The target is a bacterial chorismate mutase.

Target sequence: MIRGIRGATSVEADTREEVLAATAELLREVLQRNDVTDLERVSSAFFTTTPDLTSCFPAEAARGVGFGAVPLLCASEIDVAGALPRLIRVLLHVDTPLGQHDVQHVYLHRAKALRPDLGEAQ

Starting minibinder: HHHDLEERKRRLRRIVRDTIRRMKERHERAGLSDRLRRFLDAIQRAFDRRIDRWEGGDREPPGARVEMPDAAADDGDGMVPMTVILYDPDRDR

Predicted structure:
Amino acid sequence: MIRGIRGATSVEADTREEVLAATAELLREVLQRNDVTDLERVSSAFFTTTPDLTSCFPAEAARGVGFGAVPLLCASEIDVAGALPRLIRVLLHVDTPLGQHDVQHVYLHRAKALRPDLGEAQ
Amino acid sequence: HHHDLEERKRRLRRIVRDTIRRMKERHERAGLSDRLRRFLDAIQRAFDRRIDRWEGGDREPPGARVEMPDAAADDGDGMVPMTVILYDPDRDR
């Protein structure tokens, strides 16, 4: 069954090095927490960023994580006043036995503020 | 001169078409939803229109505004406008 699995993270500065490293970290955590070991089960990867990140495409980090056969898209989010800055988000579509409520969405660094409910001792 | 612009447009159309085709193929093997199919078709239509109007002169390829699944939502039911930007894996090699 195809499931959408979400992730988000942040960088401290808009640099190629930070964006690629943060994206790779996020992808590895999403794969790990959802027991995704065969990337042929990943049907697509969608990367979005806040508009203040323009140094490179986050999708470049995906090749180093093993996404060479996975079709990728990048998008820039609309500029919303008051939104958290310097965020990178991913939406993976994965063929998985996990139920829709059993997939583990991943929020790292400052992106944890998007899901304060996940920050409880659980 | 004119061949350069048309060649760049042809390349951009190919990148979009191939990406969308590969996504559809991988999703169909595992069950393609109607919502995802409509989203992928909307991307392709938006880029076709954007590339047709593009006159060149910029260093970056055109972006196309589409409704995308909301990456901030848990279940992905919401749709929000975003600017999809073409990623060419070979441009930086």

All structures and binding outcomes reported here are computed, and none has been measured.

Round 1 applies A71→M/I85→Y/R93→Y to the binder, which is predicted to bind better and becomes the current lead. Loop residue 71 trades a backbone hydrogen bond to target R6 for wider contact, spreading from target R89 to T48, V90 and L91. Y93 replaces an arginine that faced the like charge of target R63, and rests against target F57. Y85 keeps the isoleucine's contacts with target F57 and C74. Added nonpolar contact and relieved repulsion may both contribute.

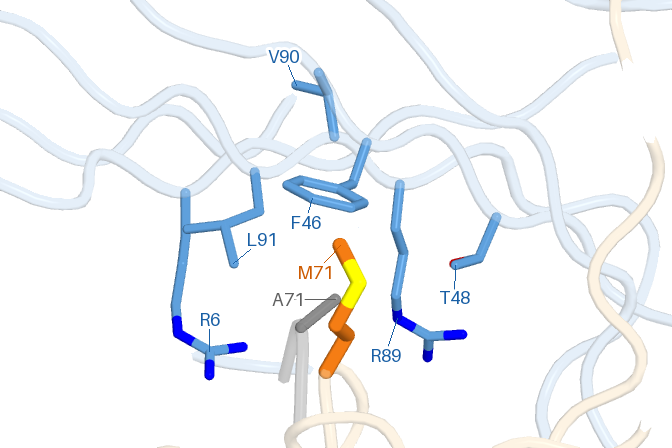
A71→M beside target R6, F46, T48, R89, V90 and L91, with the old side chain gray, the new one orange and target residues blue. The close-ups each come from a single predicted structure, whose polar contacts are dashed; only those that persist from model to model count as bonds in the text.

Round 2, R22→M/I43→A/M68→R, ranks far worse and is dropped. No reliable placement of the binder emerges, so the new contacts are unknown. Previously, R22 hydrogen-bonded to the backbone of target A69, I43 covered target L73, and M68 grazed target F46. Shrinking a nonpolar side chain or bringing charge to this greasy surface could be responsible.

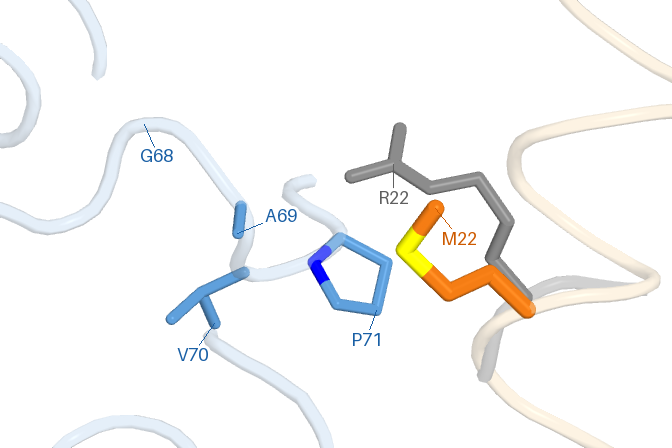
R22→M with target G68, A69, V70 and P71.

With V16→A/E67→L/L86→P in round 3, the modelled interface improves, and this design becomes the current lead. None of the new residues holds a steady target contact, and only L86 had even brushed the target, at F57. Elsewhere, binder F47 now meets target L73 and binder P61 meets target F57. The benefit may be indirect, through the binder's shape.

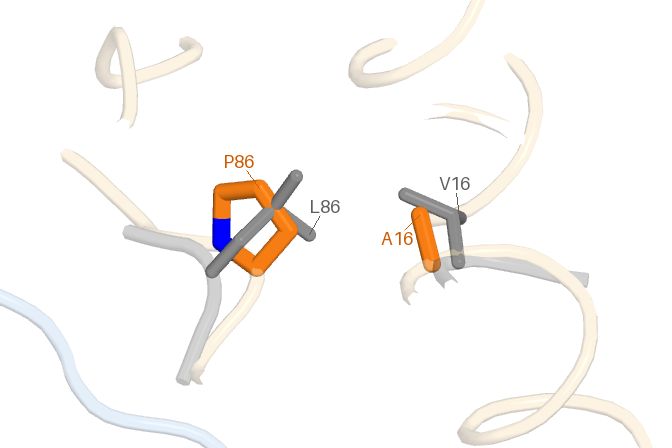
L86→P and V16→A, with no target residue near enough to draw.

Round 4 introduces R26→A/F47→E/Y85→F, which is predicted to be severely damaging and is not kept. The model cannot place the binder with any certainty. R26, in the first helix, had formed a salt bridge with target E40 and hydrogen bonds to the backbone of target V42 and A69, all beyond alanine's reach. Glutamate also puts a charge where F47 met target L73, while F85 loses only a hydroxyl. The first two changes are the likelier causes.

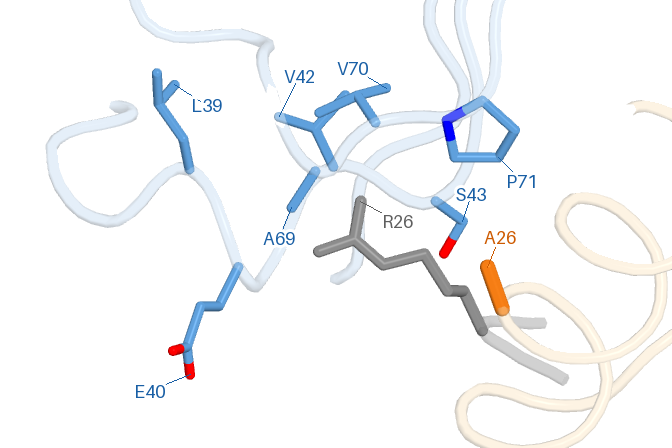
R26→A with target L39, E40, V42, S43, A69, V70 and P71.

In round 5, R26→F/Y87→H/P89→M ranks far below the current lead, which stays. F26 lies against target I2, R41, S43 and D95, but has none of arginine's polar bonds. In the loop after the second strand, H87 keeps the tyrosine's contacts with target F57 and A59 and loses E60 and L72. M89 adds contact with target R63 and L72, apparently too little to compensate.

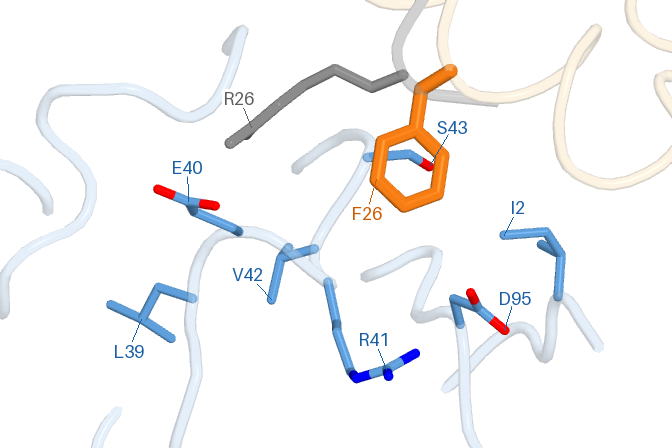
R26→F with target I2, L39, E40, R41, V42, S43 and D95.

Round 6, I43→F/P81→V, is predicted to be tolerated without gain, so the current lead stands. F43, in the second helix, still covers target L73, which gains binder F39 as a partner and loses F47. V81 touches target I78 more lightly than the proline did. This nonpolar patch seems able to rearrange around a larger side chain.

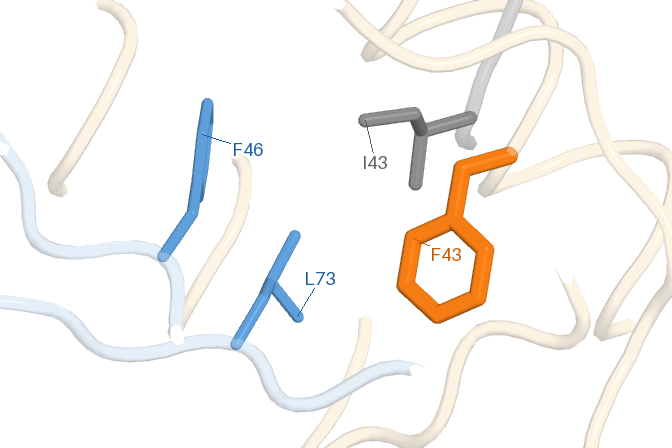
I43→F with target F46 and L73.

The modelled interface deteriorates sharply with R50→E/Y85→I/Y93→R in round 7, and the changes are discarded. Two of them restore starting residues: I85 makes the same contacts as the tyrosine, whereas R93 gives up target F57 and again approaches target R63. Position 50 has no steady contact in either form. Renewed repulsion is a plausible cause, though binder R26 also loses its bond to target A69, and P61 leaves target F57.

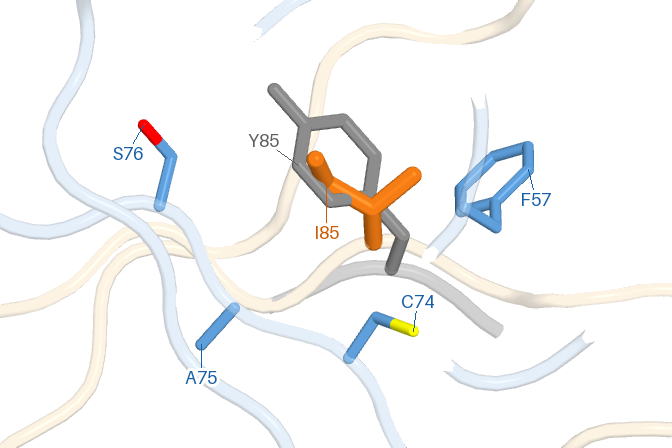
Y85→I with target F57, C74, A75 and S76.

Round 8 tests I43→F/M82→K/Y93→N, which is predicted to bind worse and is set aside. F43 again covers target L73. On the second strand, K82 keeps the methionine's contacts with target T48 and A75 but loses E77, despite their opposite charges. N93 exchanges contact with target F57 for a hydrogen bond to target R63. Since F43 was tolerated earlier, the loss of nonpolar character at 82 or 93 is the more likely cost.

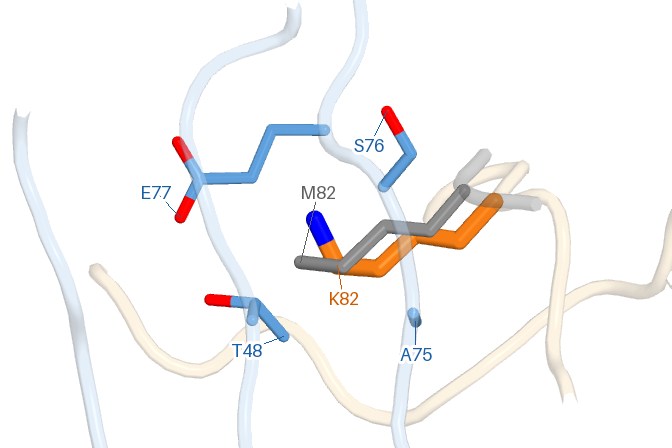
M82→K with target T48, A75, S76 and E77.

Round 9, R22→M/R29→I/A30→D, ranks level with the current lead and does not replace it. M22 stays against target P71 without the hydrogen bond to target A69, and I29 loses a salt bridge to target E40. D30 leaves target D95, reaches target M1 and bonds to the backbone of target I2. Unless that bond masks a loss, these two arginines are dispensable, which points to I43→A or M68→R as the problem in round 2.

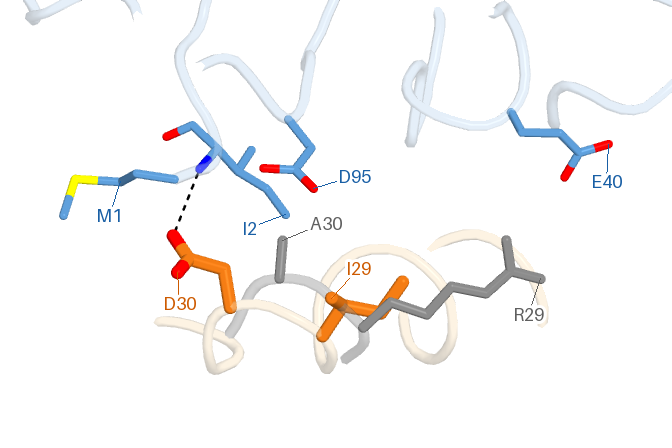
A30→D and R29→I with target M1, I2, E40 and D95.

In round 10, R26→Q/A30→M/M82→V is predicted to bind far worse and is not carried forward. Glutamine, shorter than arginine and neutral, retains only a contact with target S43. V82 keeps target A75 but no longer reaches T48 or E77. M30 adds contact with target R41 and S43, which does not appear to offset these losses.

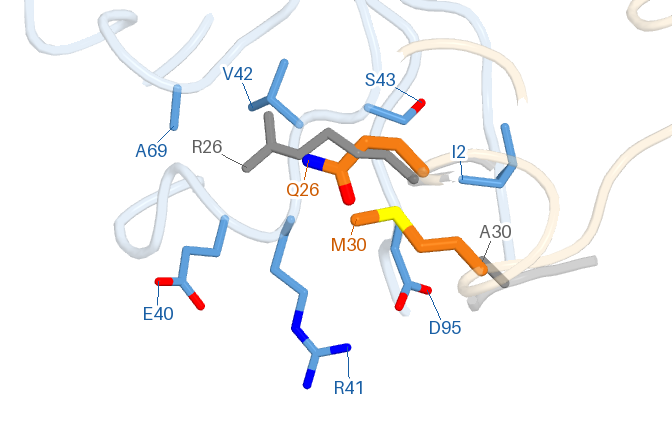
R26→Q and A30→M with target I2, E40, R41, V42, S43, A69 and D95.

Round 11 makes G31→Y/R59→D/Y87→E and ranks much worse, leaving the current lead in place. Positions 31 and 59 have little or no target contact before or after. E87 gains a salt bridge to target R63 but abandons target F57, A59 and E60. Binder Y93 also shifts off target F57, and P89 loses its backbone bond to target R63. Aromatic cover of F57 seems worth more than the new charge pair.

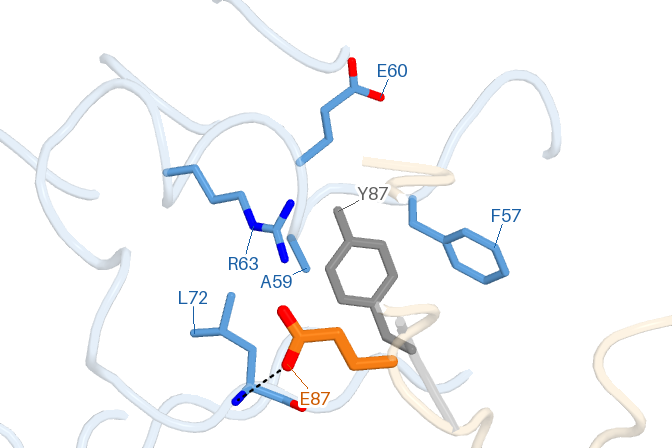
Y87→E with target F57, A59, E60, R63 and L72.

R26→H/H27→N/L67→E, in round 12, is predicted to be highly damaging and is dropped. H26 still touches target S43 and P71 but makes none of the arginine's polar bonds. N27 hydrogen-bonds to target S43 instead of S44 and loses the histidine's contacts with target I2 and H93. Position 67 remains without a steady partner, so the two helix changes probably account for the decline.

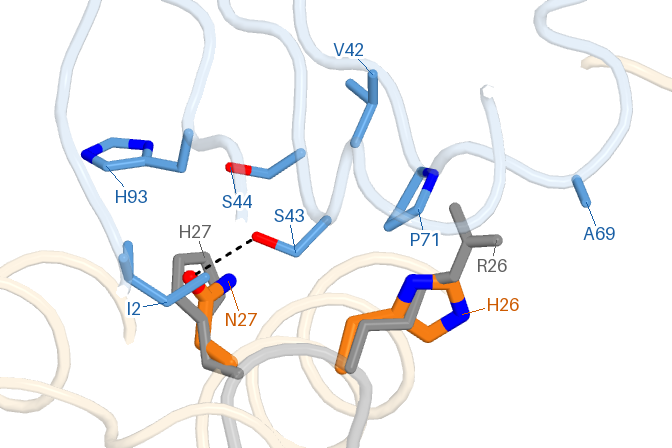
R26→H and H27→N with target I2, V42, S43, S44, A69, P71 and H93.

Round 13, T19→V/R26→Y, ranks worse and is not kept. V19 meets target L73 just as the similarly sized threonine did. Y26 lies against target S43 and P71, without the salt bridge or hydrogen bonds. With position 19 so little altered, this is the clearest sign that the site favors arginine's long, charged, hydrogen-donating side chain.

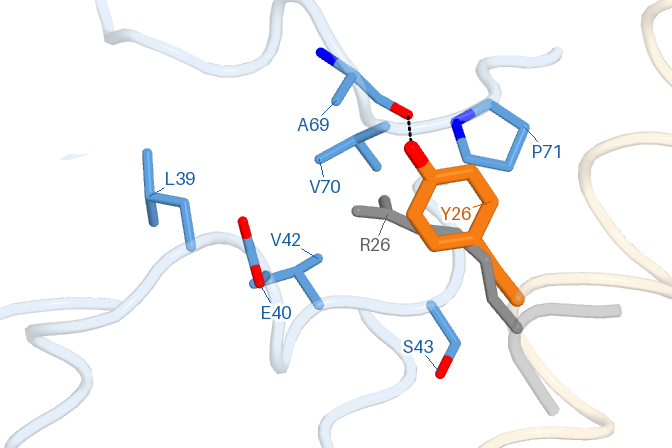
R26→Y with target L39, E40, V42, S43, A69, V70 and P71.

In round 14, L32→M/F39→V is predicted to be advantageous and becomes the current lead. Loop position 32 has no steady target contact either way, and the smaller V39 gives up the phenylalanine's contact with target F46. The contacts do not explain the gain.

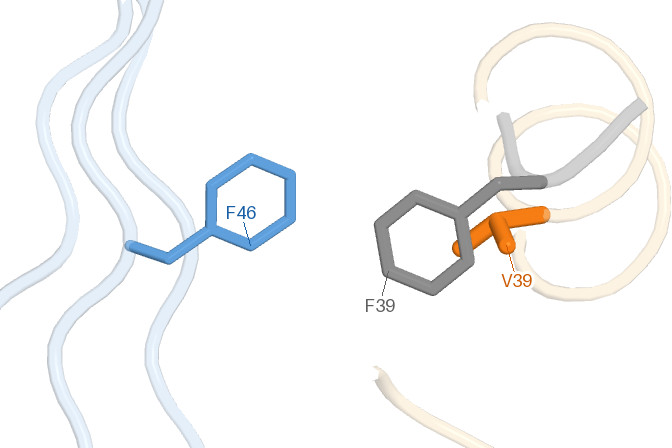
F39→V with target F46.

With R59→A/V84→S/D92→Y in round 15, the modelled interface deteriorates, and the current lead stays. A59 loses a faint contact with target T54. S84 bonds to the backbone of target C74, where valine had lightly touched target L73 to A75. Y92 rests against target E60, removing a like-charge pairing. These apparent gains may be outweighed by binder Y93 leaving target F57, or by serine's lower preference for strands.

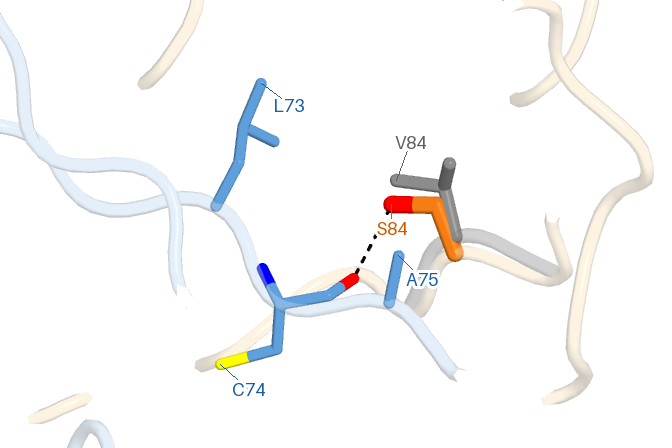
V84→S with target L73, C74 and A75.

Round 16, R59→L/Y93→Q, is predicted to bind worse and is discarded. Neither new residue holds a steady contact, so the light touch on target T54 and the tyrosine's contact with target F57 both disappear. This again suggests a preference for a ring at 93, although R59 was also replaced in the previous round and may matter too.

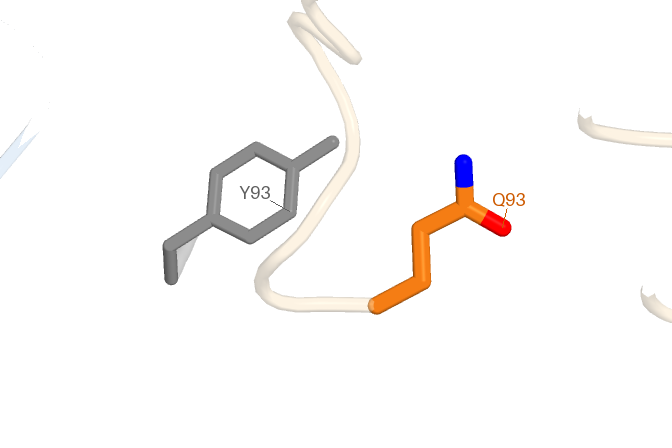
Y93→Q, with the old binder overlaid on the new pose and no target residue near enough to draw.

Round 17, R29→L/M71→F/A72→L, leaves the ranking essentially unchanged and is not adopted. L29 loses a marginal contact with target E40. F71 keeps target L91 and trades T48 and V90 for F46, while L72 sits more firmly against target R89 than alanine did. This patch appears to accept either large nonpolar residue at 71.

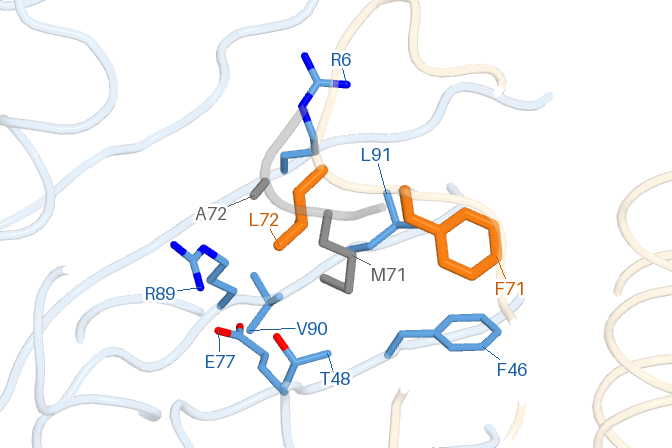
M71→F and A72→L, with the old binder overlaid on the new pose, beside target R6, F46, T48, E77, R89, V90 and L91.

The best design overall comes from round 14. It carries V16→A/L32→M/F39→V/E67→L/A71→M/I85→Y/L86→P/R93→Y, has a confidently modelled interface, and is predicted to bind far better than the start.

Final minibinder: HHHDLEERKRRLRRIARDTIRRMKERHERAGMSDRLRRVLDAIQRAFDRRIDRWEGGDREPPGARVLMPDMAADDGDGMVPMTVYPYDPDRDY

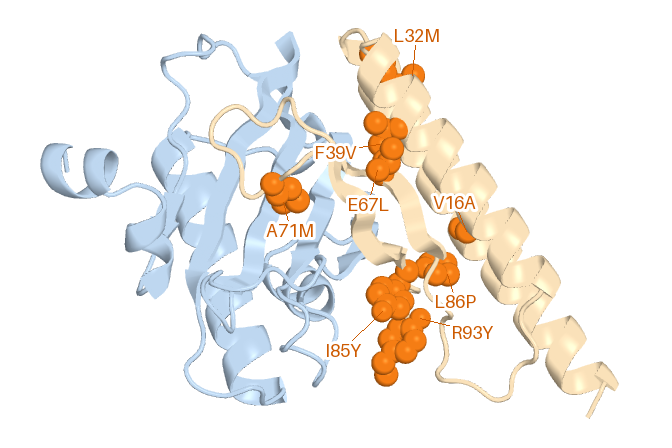
The final complex, with the target pale blue, the binder pale orange and side chains that differ from the start as orange spheres.

The predictions favor arginine at binder position 26, pairing with target E40 and the nearby backbone, with H27 beside target S43, S44 and H93. They favor nonpolar cover of the target's strands: M23, I43 or F43, and F47 around target L73, a large nonpolar residue at 71 near target L91, and M82 across target T48 and A75. Binder T83 and Y85 pair backbone to backbone with target S76 and C74, while Y85, Y87 and Y93 gather around target F57. Binder positions 22, 29 and 30 appear more permissive.

Although no change was tested alone, the predictions argue against replacing binder R26, placing a positive residue at 93 near target R63, shortening or charging the side chains over the nonpolar patches, and trading aromatic contact with target F57 for a single polar bond.